# Shaping a minibinder for sigma-24

The target is sigma-24, a subunit of bacterial RNA polymerase that helps the enzyme recognize promoters. The site is a largely helical surface, with hydrophobic side chains bordered by charged and polar ones.

Target sequence: MLKNDIRQLIQLAQAGDSKAFHQLVALHDEKIMTLAFQLTQNTTDAEDLYQEVFIKAYKSISKFRFQSAFYTWLYRITVNTFYNLKRSQNKISIQEAIEDGSDHLLNISEEPNDSPKRNEIIIAVKEAAEKLPQKQRTAFLLKHMQNLKIREISGIMGIGEGTVKKYLFRAMEKLRIELKDYQHA

Starting binder, 64 residues: QELSEEEEEQIDKVFDEMREVFEENKEKGDKELIIEKFKEIVKRNGENLPPLYLIFVYFYLQLL

Here is the predicted structure of the unmutated complex.
């Protein structure tokens, strides 16, 4: 029975048992890696985010107080770590653009099996999703890809439930506008 | 500035069905089949929704 087993593993890991911590990692690795990919949309960035999340979880597990599910606590670390990486990446990307004028477009080359029409649609969707403010995109994916409740999203993102609902509305309206030409694709 | 209760239910149903299709078919890795099933789900659930299958493609199918 996983719930009681998870609580015991957490308490052992809090006491310094690294084997218990590695078992917690194994139980959550697929969920966190999927979330990391959904946030970053790049396999290398997702792997880096995933690793940073569990490094941070290891350092702070003694502070976990059982006031939420453990995966919710990990999701919060994941989302916060992602925002910190994006802030740093935006600063670096601006610097590189000034220095060499290079284009930092999306990594489309990772889709070699796609048909020409499918490539066009995927590019359009990626561009539309990237036009969403990061917090609106995050709320949208937590709600619809991760199937979380508004209250859980509020706790993970550290914002009010009303703000979550506002972000979901704005995200849907933006996607409706940006993807209008593909309504019947 | 909130989705209506009806719109929320439509959207939730569409994403629930798409998640189910993805979980049932992800091991095969046939992206084209999964996308066609997503299109059917969106068509069944209303003309007024954006093409939600495209968003699911963005967040999920690159995992395949």
């Amino acid at each position: 029975m996983l719930k009681n087993d998870i609580r015991q593993l957490i308490q052992l890991a809090q006491a310094g048992d690294s084997k218990a911590f590695h078992q917690l990692v194994a139980l959550h690795d697929e969920k966190i890696m999927t979330l990391a990919f959904q946030l970053t949309q790049n396999t290398t960035d997702a792997e880096d985010l995933y690793q940073e999340v569990f490094i941070k979880a290891y350092k702070s597990i003694s502070k976990f107080r059982f006031q939420s599910a453990f995966y919710t606590w990990l999701y919060r670390i994941t989302v916060n770590t992602f925002y910190n990486l994006k802030r740093s990446q935006n600063k670096i990307s601006i610097q590189e653009a000034i220095e060499d004028g290079s284009d930092h477009l999306l990594n489309i080359s990772e889709e070699p099996n796609d048909s020409p029409k499918r490539n066009e649609i995927i590019i359009a969707v990626k561009e539309a999703a990237e036009k969403l403010p990061q917090k609106q995109r995050t709320a949208f994916l937590l709600k619809h890809m991760q199937n979380l409740k508004i209250r859980e999203i509020s706790g993970i993102m550290g914002i009010g439930e009303g703000t979550v609902k506002k972000y979901l509305f704005r995200a849907m309206e933006k996607l409706r506008i940006e993807l209008k030409d593909y309504q019947h694709a | 500035q909130e989705l209506s209760e009806e719109e929320e239910e439509q959207i939730d149903k569409v994403f629930d069905e798409m998640r189910e299709v993805f979980e049932e078919n992800k091991e095969k890795g046939d992206k084209e089949l999964i996308i066609e099933k997503f299109k059917e789900i969106v068509k069944r659930n209303g003309e007024n929704l954006p093409p939600l299958y495209l968003i699911f493609v963005y967040f999920y199918l690159q995992l395949l």

The binder's third helix lies against target residues including Phe140, Met145, Met172 and Leu179, while its N-terminal loop reaches the target's Phe169. Every structure and every effect on binding here is computed, and none is measured. Each round mutates the parent, the best design so far, and is judged against it.

## Round 1: glutamate in place of Asp16, phenylalanine in place of Tyr53

Before this pair goes on the order sheet, does it hurt binding?

Prediction: Yes, binding suffers. In the parent, Asp16 grazes the target's Asn147 and Tyr53 hydrogen-bonds to the backbone of the target's Ala185. The variant has no reliable modelled pose, so contacts cannot explain the loss. We keep the starting design.

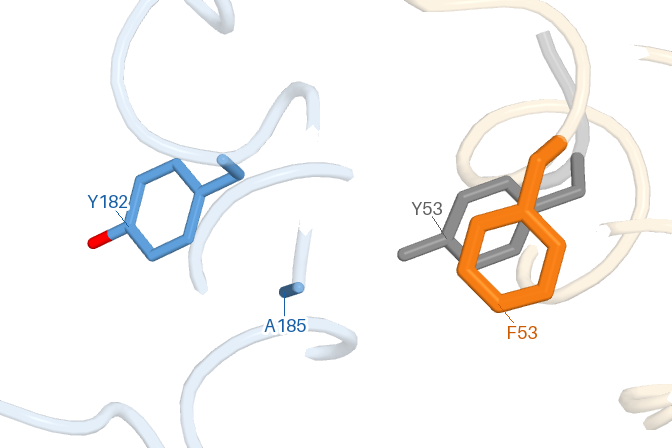
Phenylalanine in place of Tyr53 near Tyr182 and Ala185, with the old side chain gray, the new one orange and target residues blue. Only one of the repeated predictions is pictured each time, with dashes for its possible hydrogen bonds; the text goes by what most predictions agree on, which may be fewer bonds.

## Round 2: glutamate in place of Gln1, tyrosine in place of Phe59

Is this combination an upgrade?

Prediction: Yes, an upgrade. Gln1 rests on the target's Phe169, whereas Glu1 forms a salt bridge with its Arg170. In helix 3, Tyr59 retains the target's Gln38, Leu141 and Met145, trading Arg137 and Phe140 for Gln41. The new charge pair may help, as may a hydroxyl near polar glutamines. Both mutations enter the parent.

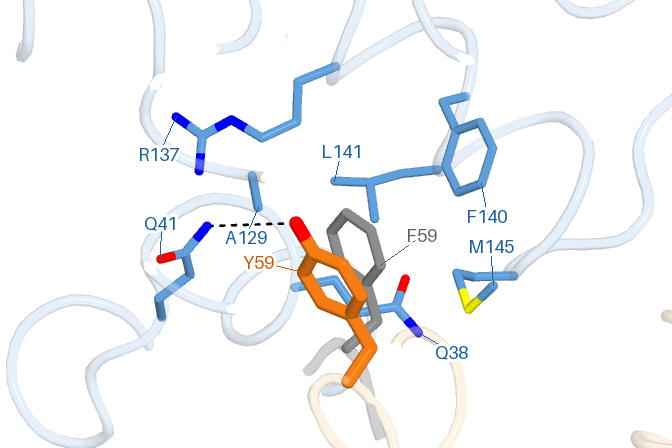
Tyrosine in place of Phe59, with target residues including Gln38, Gln41, Leu141 and Met145.

## Round 3: phenylalanine in place of Pro51

Is the Phe51 variant going to bind worse?

Prediction: No, better. Near the start of helix 3, Pro51 touches the target's Leu179 and Gln183. Phe51 spreads across the target's Met172, Leu175, Arg176 and Leu179, and its backbone hydrogen-bonds to Gln183. The broad ring probably covers this hydrophobic patch more fully, outweighing a lost salt bridge between binder Glu7 and target Arg176. Phe51 is carried forward.

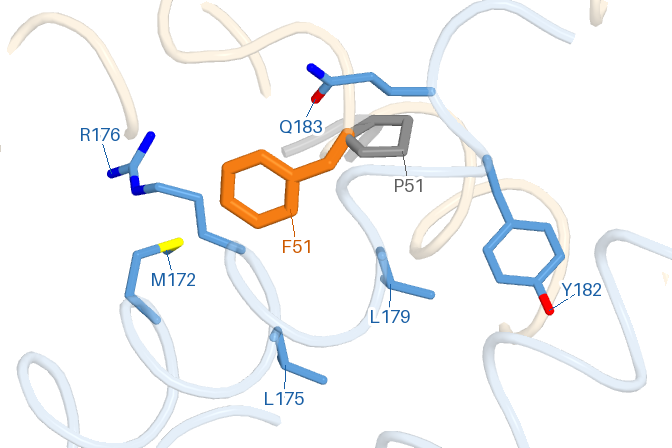
Phenylalanine in place of Pro51, with the target's Met172, Leu175, Arg176 and Leu179.

## Round 4: isoleucine in place of Leu3, serine in place of Glu32, leucine in place of Val57

Before we order these three, do they hurt binding?

Prediction: Yes, badly. Ile3 adds the target's Met172 to its Phe169 contact, but Ser32 loses the helix 2 salt bridge to the target's Arg118. Leu57 only skims that arginine, giving up Val57's contact with the target's Ile121. Either loss could outweigh the gain, and the parent stays.

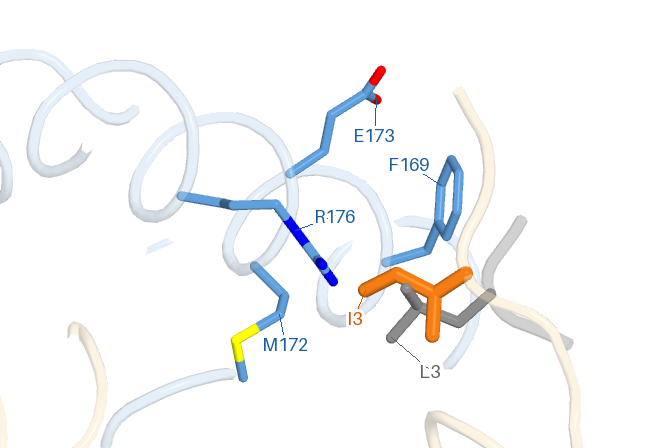
Isoleucine in place of Leu3 near the target's Phe169 and Met172, with the old binder overlaid on the new pose.

## Round 5: glutamine in place of Glu1, methionine in place of Phe51

Does this pair count as an upgrade?

Prediction: No, a steep downgrade. Gln1 only brushes the target's Phe169, on which Glu1 now rests. Met51 loses the target's Leu175 and the backbone hydrogen bond to Gln183. A flexible chain may fill this patch less well than a ring, though the accompanying mutation clouds that inference. Neither is kept.

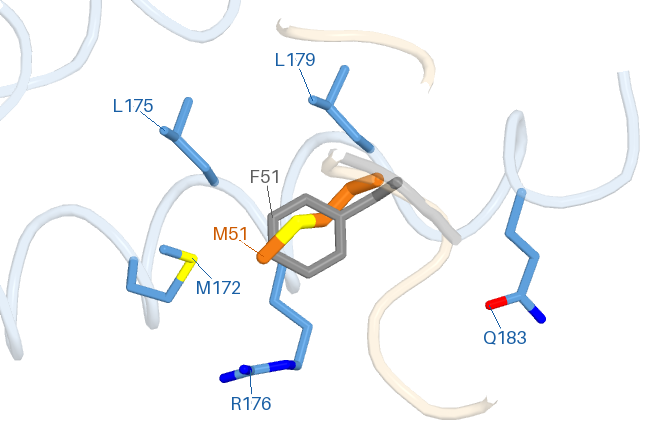
Methionine in place of Phe51, with the target's Met172, Leu175, Leu179 and Gln183.

## Round 6: asparagine in place of Asp12, valine in place of Leu54

Will this variant bind the target worse?

Prediction: Yes, far worse. Neutral Asn12 cannot sustain helix 1's salt bridge to the target's Lys143. The shorter Val54 keeps the target's Ile121 and Tyr182 but exchanges Gln183 for Val125. Lost charge and altered fit are both plausible causes, and the parent stands.

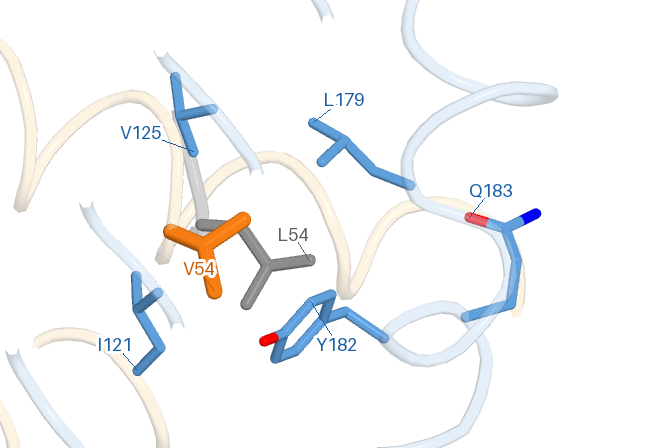
Valine in place of Leu54, with the target's Ile121, Val125, Tyr182 and Gln183.

## Round 7: tyrosine in place of Glu2

Before Tyr2 joins the order, does it hurt binding?

Prediction: No, it is essentially neutral. In the N-terminal loop, Glu2 lies against the target's Lys165, and Tyr2 reaches Lys166 as well. Extra contact with flexible lysines apparently buys little, so Glu2 remains.

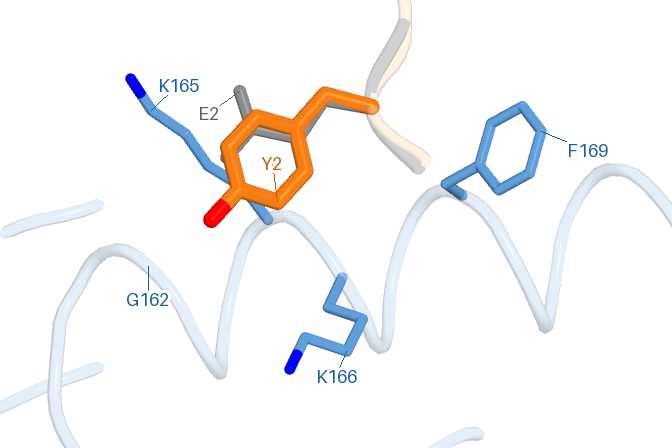
Tyrosine in place of Glu2, with the target's Lys165, Lys166 and Phe169.

## Round 8: methionine in place of Phe51, valine in place of Tyr58

Are these two an upgrade?

Prediction: No, a large downgrade. Met51 touches the same hydrophobic patch as Phe51 but again lacks the backbone bond to the target's Gln183. Val58 retains the target's Ile122, Val125 and Lys126, yet has no hydroxyl to maintain Tyr58's hydrogen bond with Gln41. Either ring could matter, and the parent keeps both.

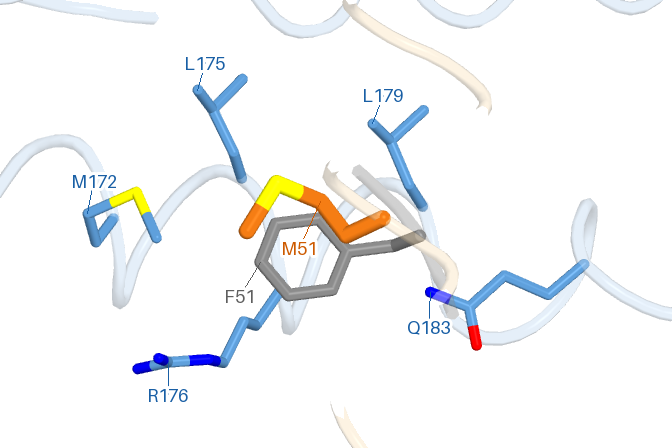
Methionine in place of Phe51, with the target's Met172, Leu175, Arg176 and Leu179.

## Round 9: leucine in place of Glu8, histidine in place of Lys31

Is this variant going to bind worse?

Prediction: Yes, much worse. Leu8 meets the target's Lys165, where Glu8 has no lasting partner. In helix 2, Lys31 forms a salt bridge with the target's Asp114 and leans on Arg118, while the shorter, mostly neutral His31 does neither. That may contribute to the drop, and both mutations are discarded.

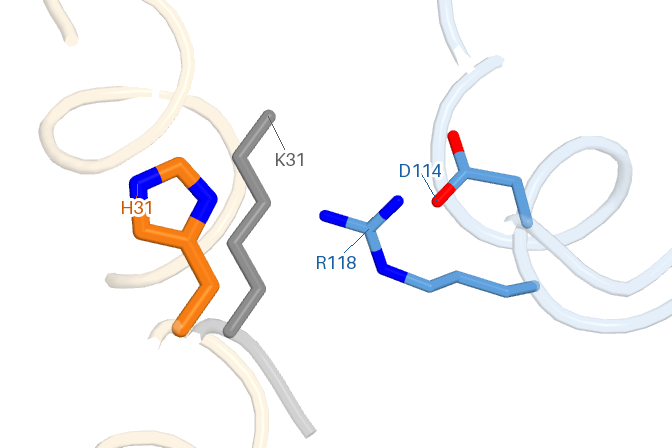
Histidine in place of Lys31, with the target's Asp114 and Arg118.

## Round 10: phenylalanine in place of Leu3, methionine in place of Pro50

Before I order this pair, tell me: does it hurt binding?

Prediction: No, it actually helps. Phe3 extends Leu3's contact with the target's Phe169 to Met172, while Met50, like the proline, sits against the target's Gln183. A ring plausibly suits the aromatic and methionine surface, but removing proline from the start of helix 3 could also contribute. Both join the parent.

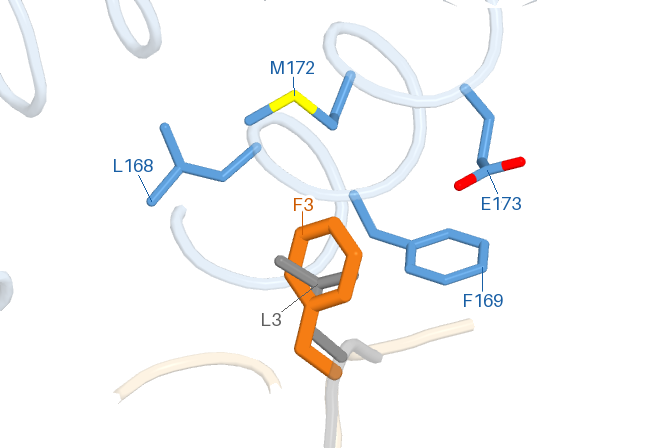
Phenylalanine in place of Leu3, with the target's Leu168, Phe169 and Met172.

## Round 11: asparagine in place of Asp12, glutamate in place of Asn48, tyrosine in place of Leu54

Is this trio an upgrade?

Prediction: No, a downgrade. Asn12 again forfeits the salt bridge to the target's Lys143. The loop's backbone hydrogen bond at position 48 moves from the target's Arg176 to Gln183. Tyr54 bonds to the backbone of the target's Tyr182 but loses Leu54's contact with Gln183. The causes cannot be separated, and the parent stays.

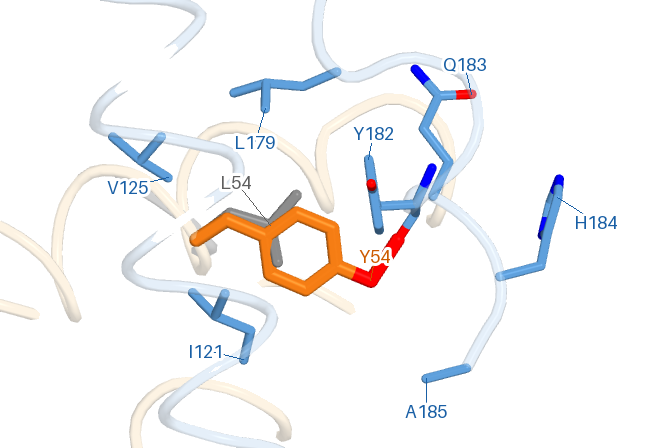
Tyrosine in place of Leu54, with the target's Ile121, Tyr182 and Gln183.

## Round 12: leucine in place of Phe3, histidine in place of Ile11, asparagine in place of Asp16

Will these three make binding worse?

Prediction: Yes, worse. Leu3 keeps the target's Phe169 but lets go of Met172. His11 still meets that methionine, with a more polar side chain than isoleucine, and position 16 grazes the target's Asn147 either way. Poorer hydrophobic cover of Met172 is a reasonable inference. None is adopted.

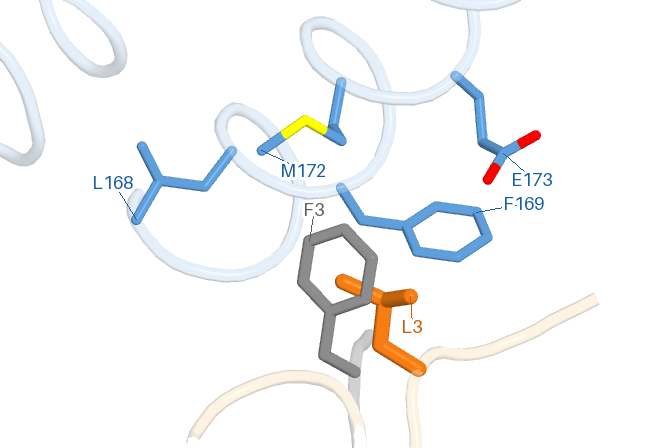
Leucine in place of Phe3, with the target's Phe169 and Met172.

## Round 13: tyrosine in place of Glu2, tyrosine in place of Leu54

Before these tyrosines go on the order sheet, do they hurt binding?

Prediction: Yes, binding suffers. Tyr2 firms up a faint contact with the target's Lys165. Tyr54 adds the target's Leu179 and hydrogen-bonds to the backbone at Tyr182, Gln183 and Ala185. However, binder Lys39 loses its own bond to Ala185, and binder Tyr53 its packing against Gln183, so the gains may come at their expense. The parent is unchanged.

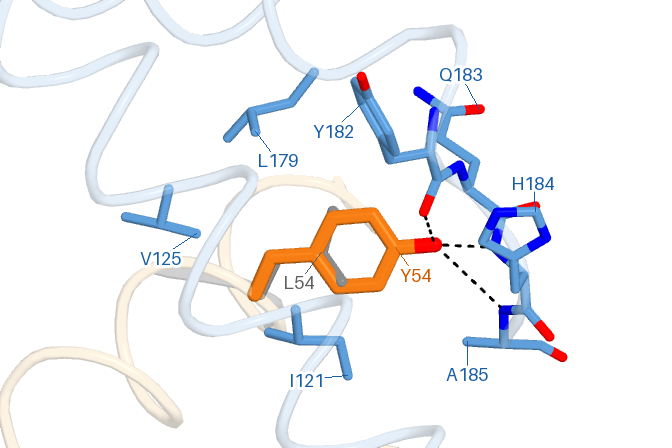
Tyrosine in place of Leu54, with the target's Leu179, Tyr182, Gln183 and Ala185.

## Round 14: tyrosine in place of Leu54

Is Tyr54 by itself an upgrade?

Prediction: No, a severe downgrade. It keeps the target's Ile121 and Tyr182 and bonds to the latter's backbone, but loses Gln183. Farther away, binder Glu1 loses its salt bridge with target Arg170. The bulkier, more polar ring may unsettle a fit that suits leucine, though contacts do not explain why it costs less in combination. Leu54 stays.

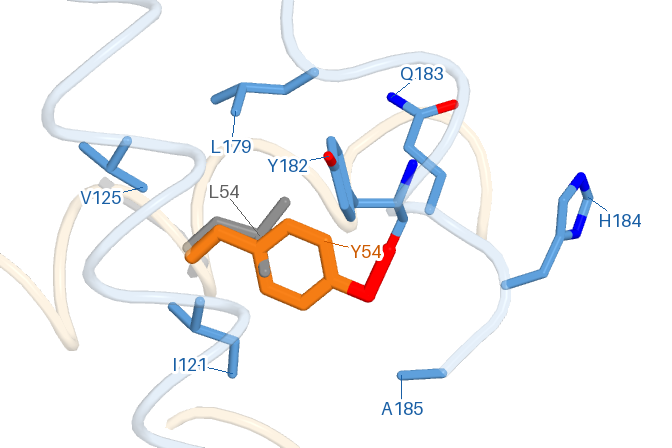
Tyrosine in place of Leu54, with the target's Ile121, Val125, Tyr182 and Gln183.

## Round 15: valine in place of Ile41

Is the Val41 variant going to bind worse?

Prediction: No, about equally. Neither side chain at this helix 2 position makes lasting contact with the target, so trimming a carbon probably matters little, even though binder Tyr59 slips off target Gln38. We keep Ile41.

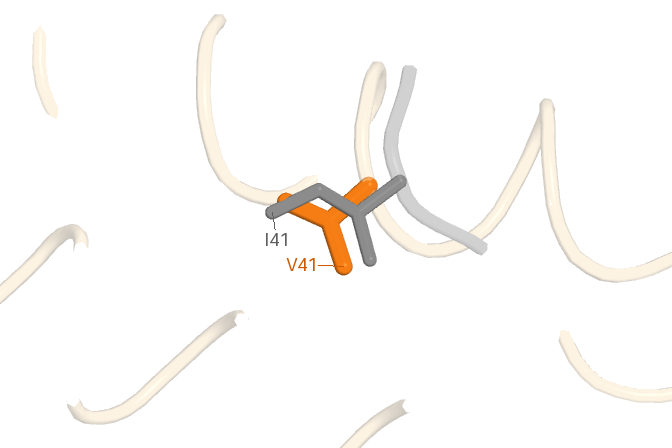
Valine in place of Ile41, with no target residue near enough to show.

## Round 16: methionine in place of Tyr53, asparagine in place of Tyr60, proline in place of Gln62

Before we order these helix 3 mutations, do they hurt binding?

Prediction: No, they help. Met53 gives up Tyr53's contacts with the target's Gln183. Asn60 trades Tyr60's packing and backbone bond at the target's Met145 for a hydrogen bond to Gln38. Pro62 settles against the target's Phe37, which Gln62 only skims. Proline is often tolerated near a helix end and can stack on aromatic rings, so the tip may fit better, but no single mutation can take the credit. All three are carried forward.

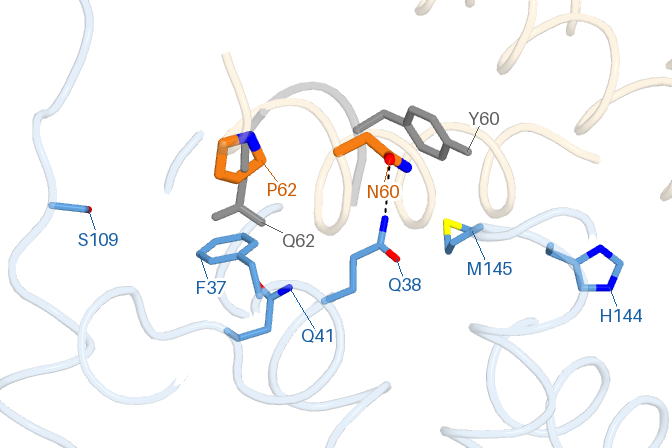
Asparagine in place of Tyr60 and proline in place of Gln62, with the target's Phe37, Gln38 and Met145.

## Round 17: methionine in place of Arg19

Is Met19 an upgrade?

Prediction: No, more of a sidegrade. From helix 1, Arg19 hydrogen-bonds to the target's Asn147 and His144 backbone, whereas Met19 lies against the target's Met145. Hydrophobic contact seems to offset the lost polar bonds. Arg19 remains.

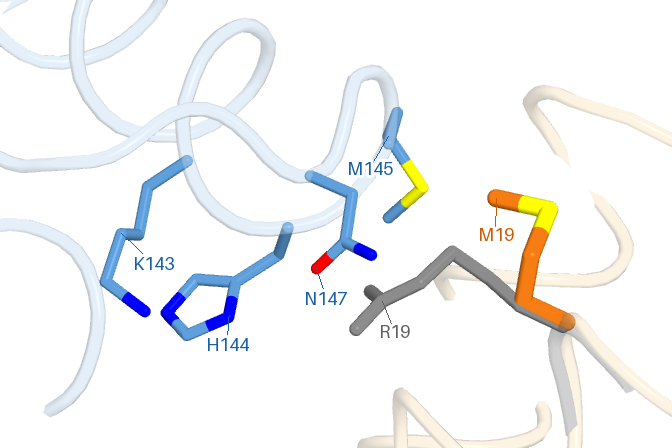
Methionine in place of Arg19, with the target's His144, Met145 and Asn147.

## What this target wants

The best design comes from round 16. It carries Glu1, Phe3, Met50, Phe51, Met53, Tyr59, Asn60 and Pro62, and is predicted to bind far better than the start, with a confidently modelled interface.

Final binder: EEFSEEEEEQIDKVFDEMREVFEENKEKGDKELIIEKFKEIVKRNGENLMFLMLIFVYYNLPLL

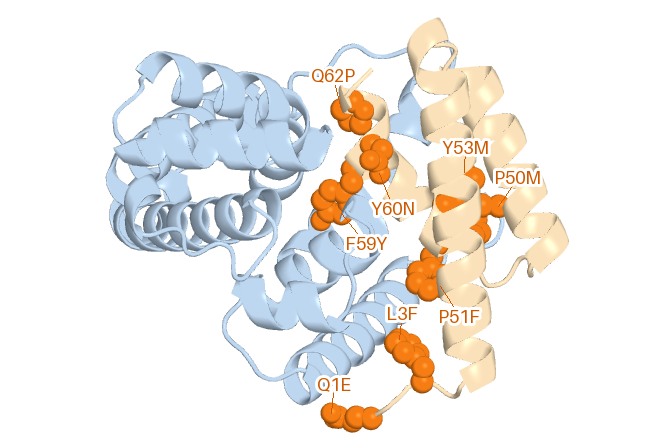
The final complex, with the target pale blue, the binder pale orange and side chains that differ from the start as orange spheres.

The predictions favor hydrophobic cover of the target's helix from Leu168 to Leu179. The clearest case is a ring at binder position 51, supported by Phe3, Ile11, Leu52 and Ile55. Binder position 54 favors a medium-sized aliphatic side chain against the target's Ile121 and Tyr182. Farther along, the favored design sets Tyr58 and Tyr59 where hydrophobic surface meets the target's Gln41, polar Asn60 at its Gln38, and Pro62 and Leu63 on its Phe37.

Around this core, the predictions favor complementary charge, with binder Glu1, Asp12 and Glu32 facing target Arg170, Lys143 and Arg118, although these are only tested alongside other mutations. Binder positions 2, 19 and 41 tolerate the substitutions tried.

The predictions argue against tyrosine at binder position 54 and, less directly, against valine at 54 or 58, methionine at 51 and histidine at 31. They also warn against prizing a new contact for its own sake, since a side chain can gain hydrogen bonds while the design's predicted binding weakens.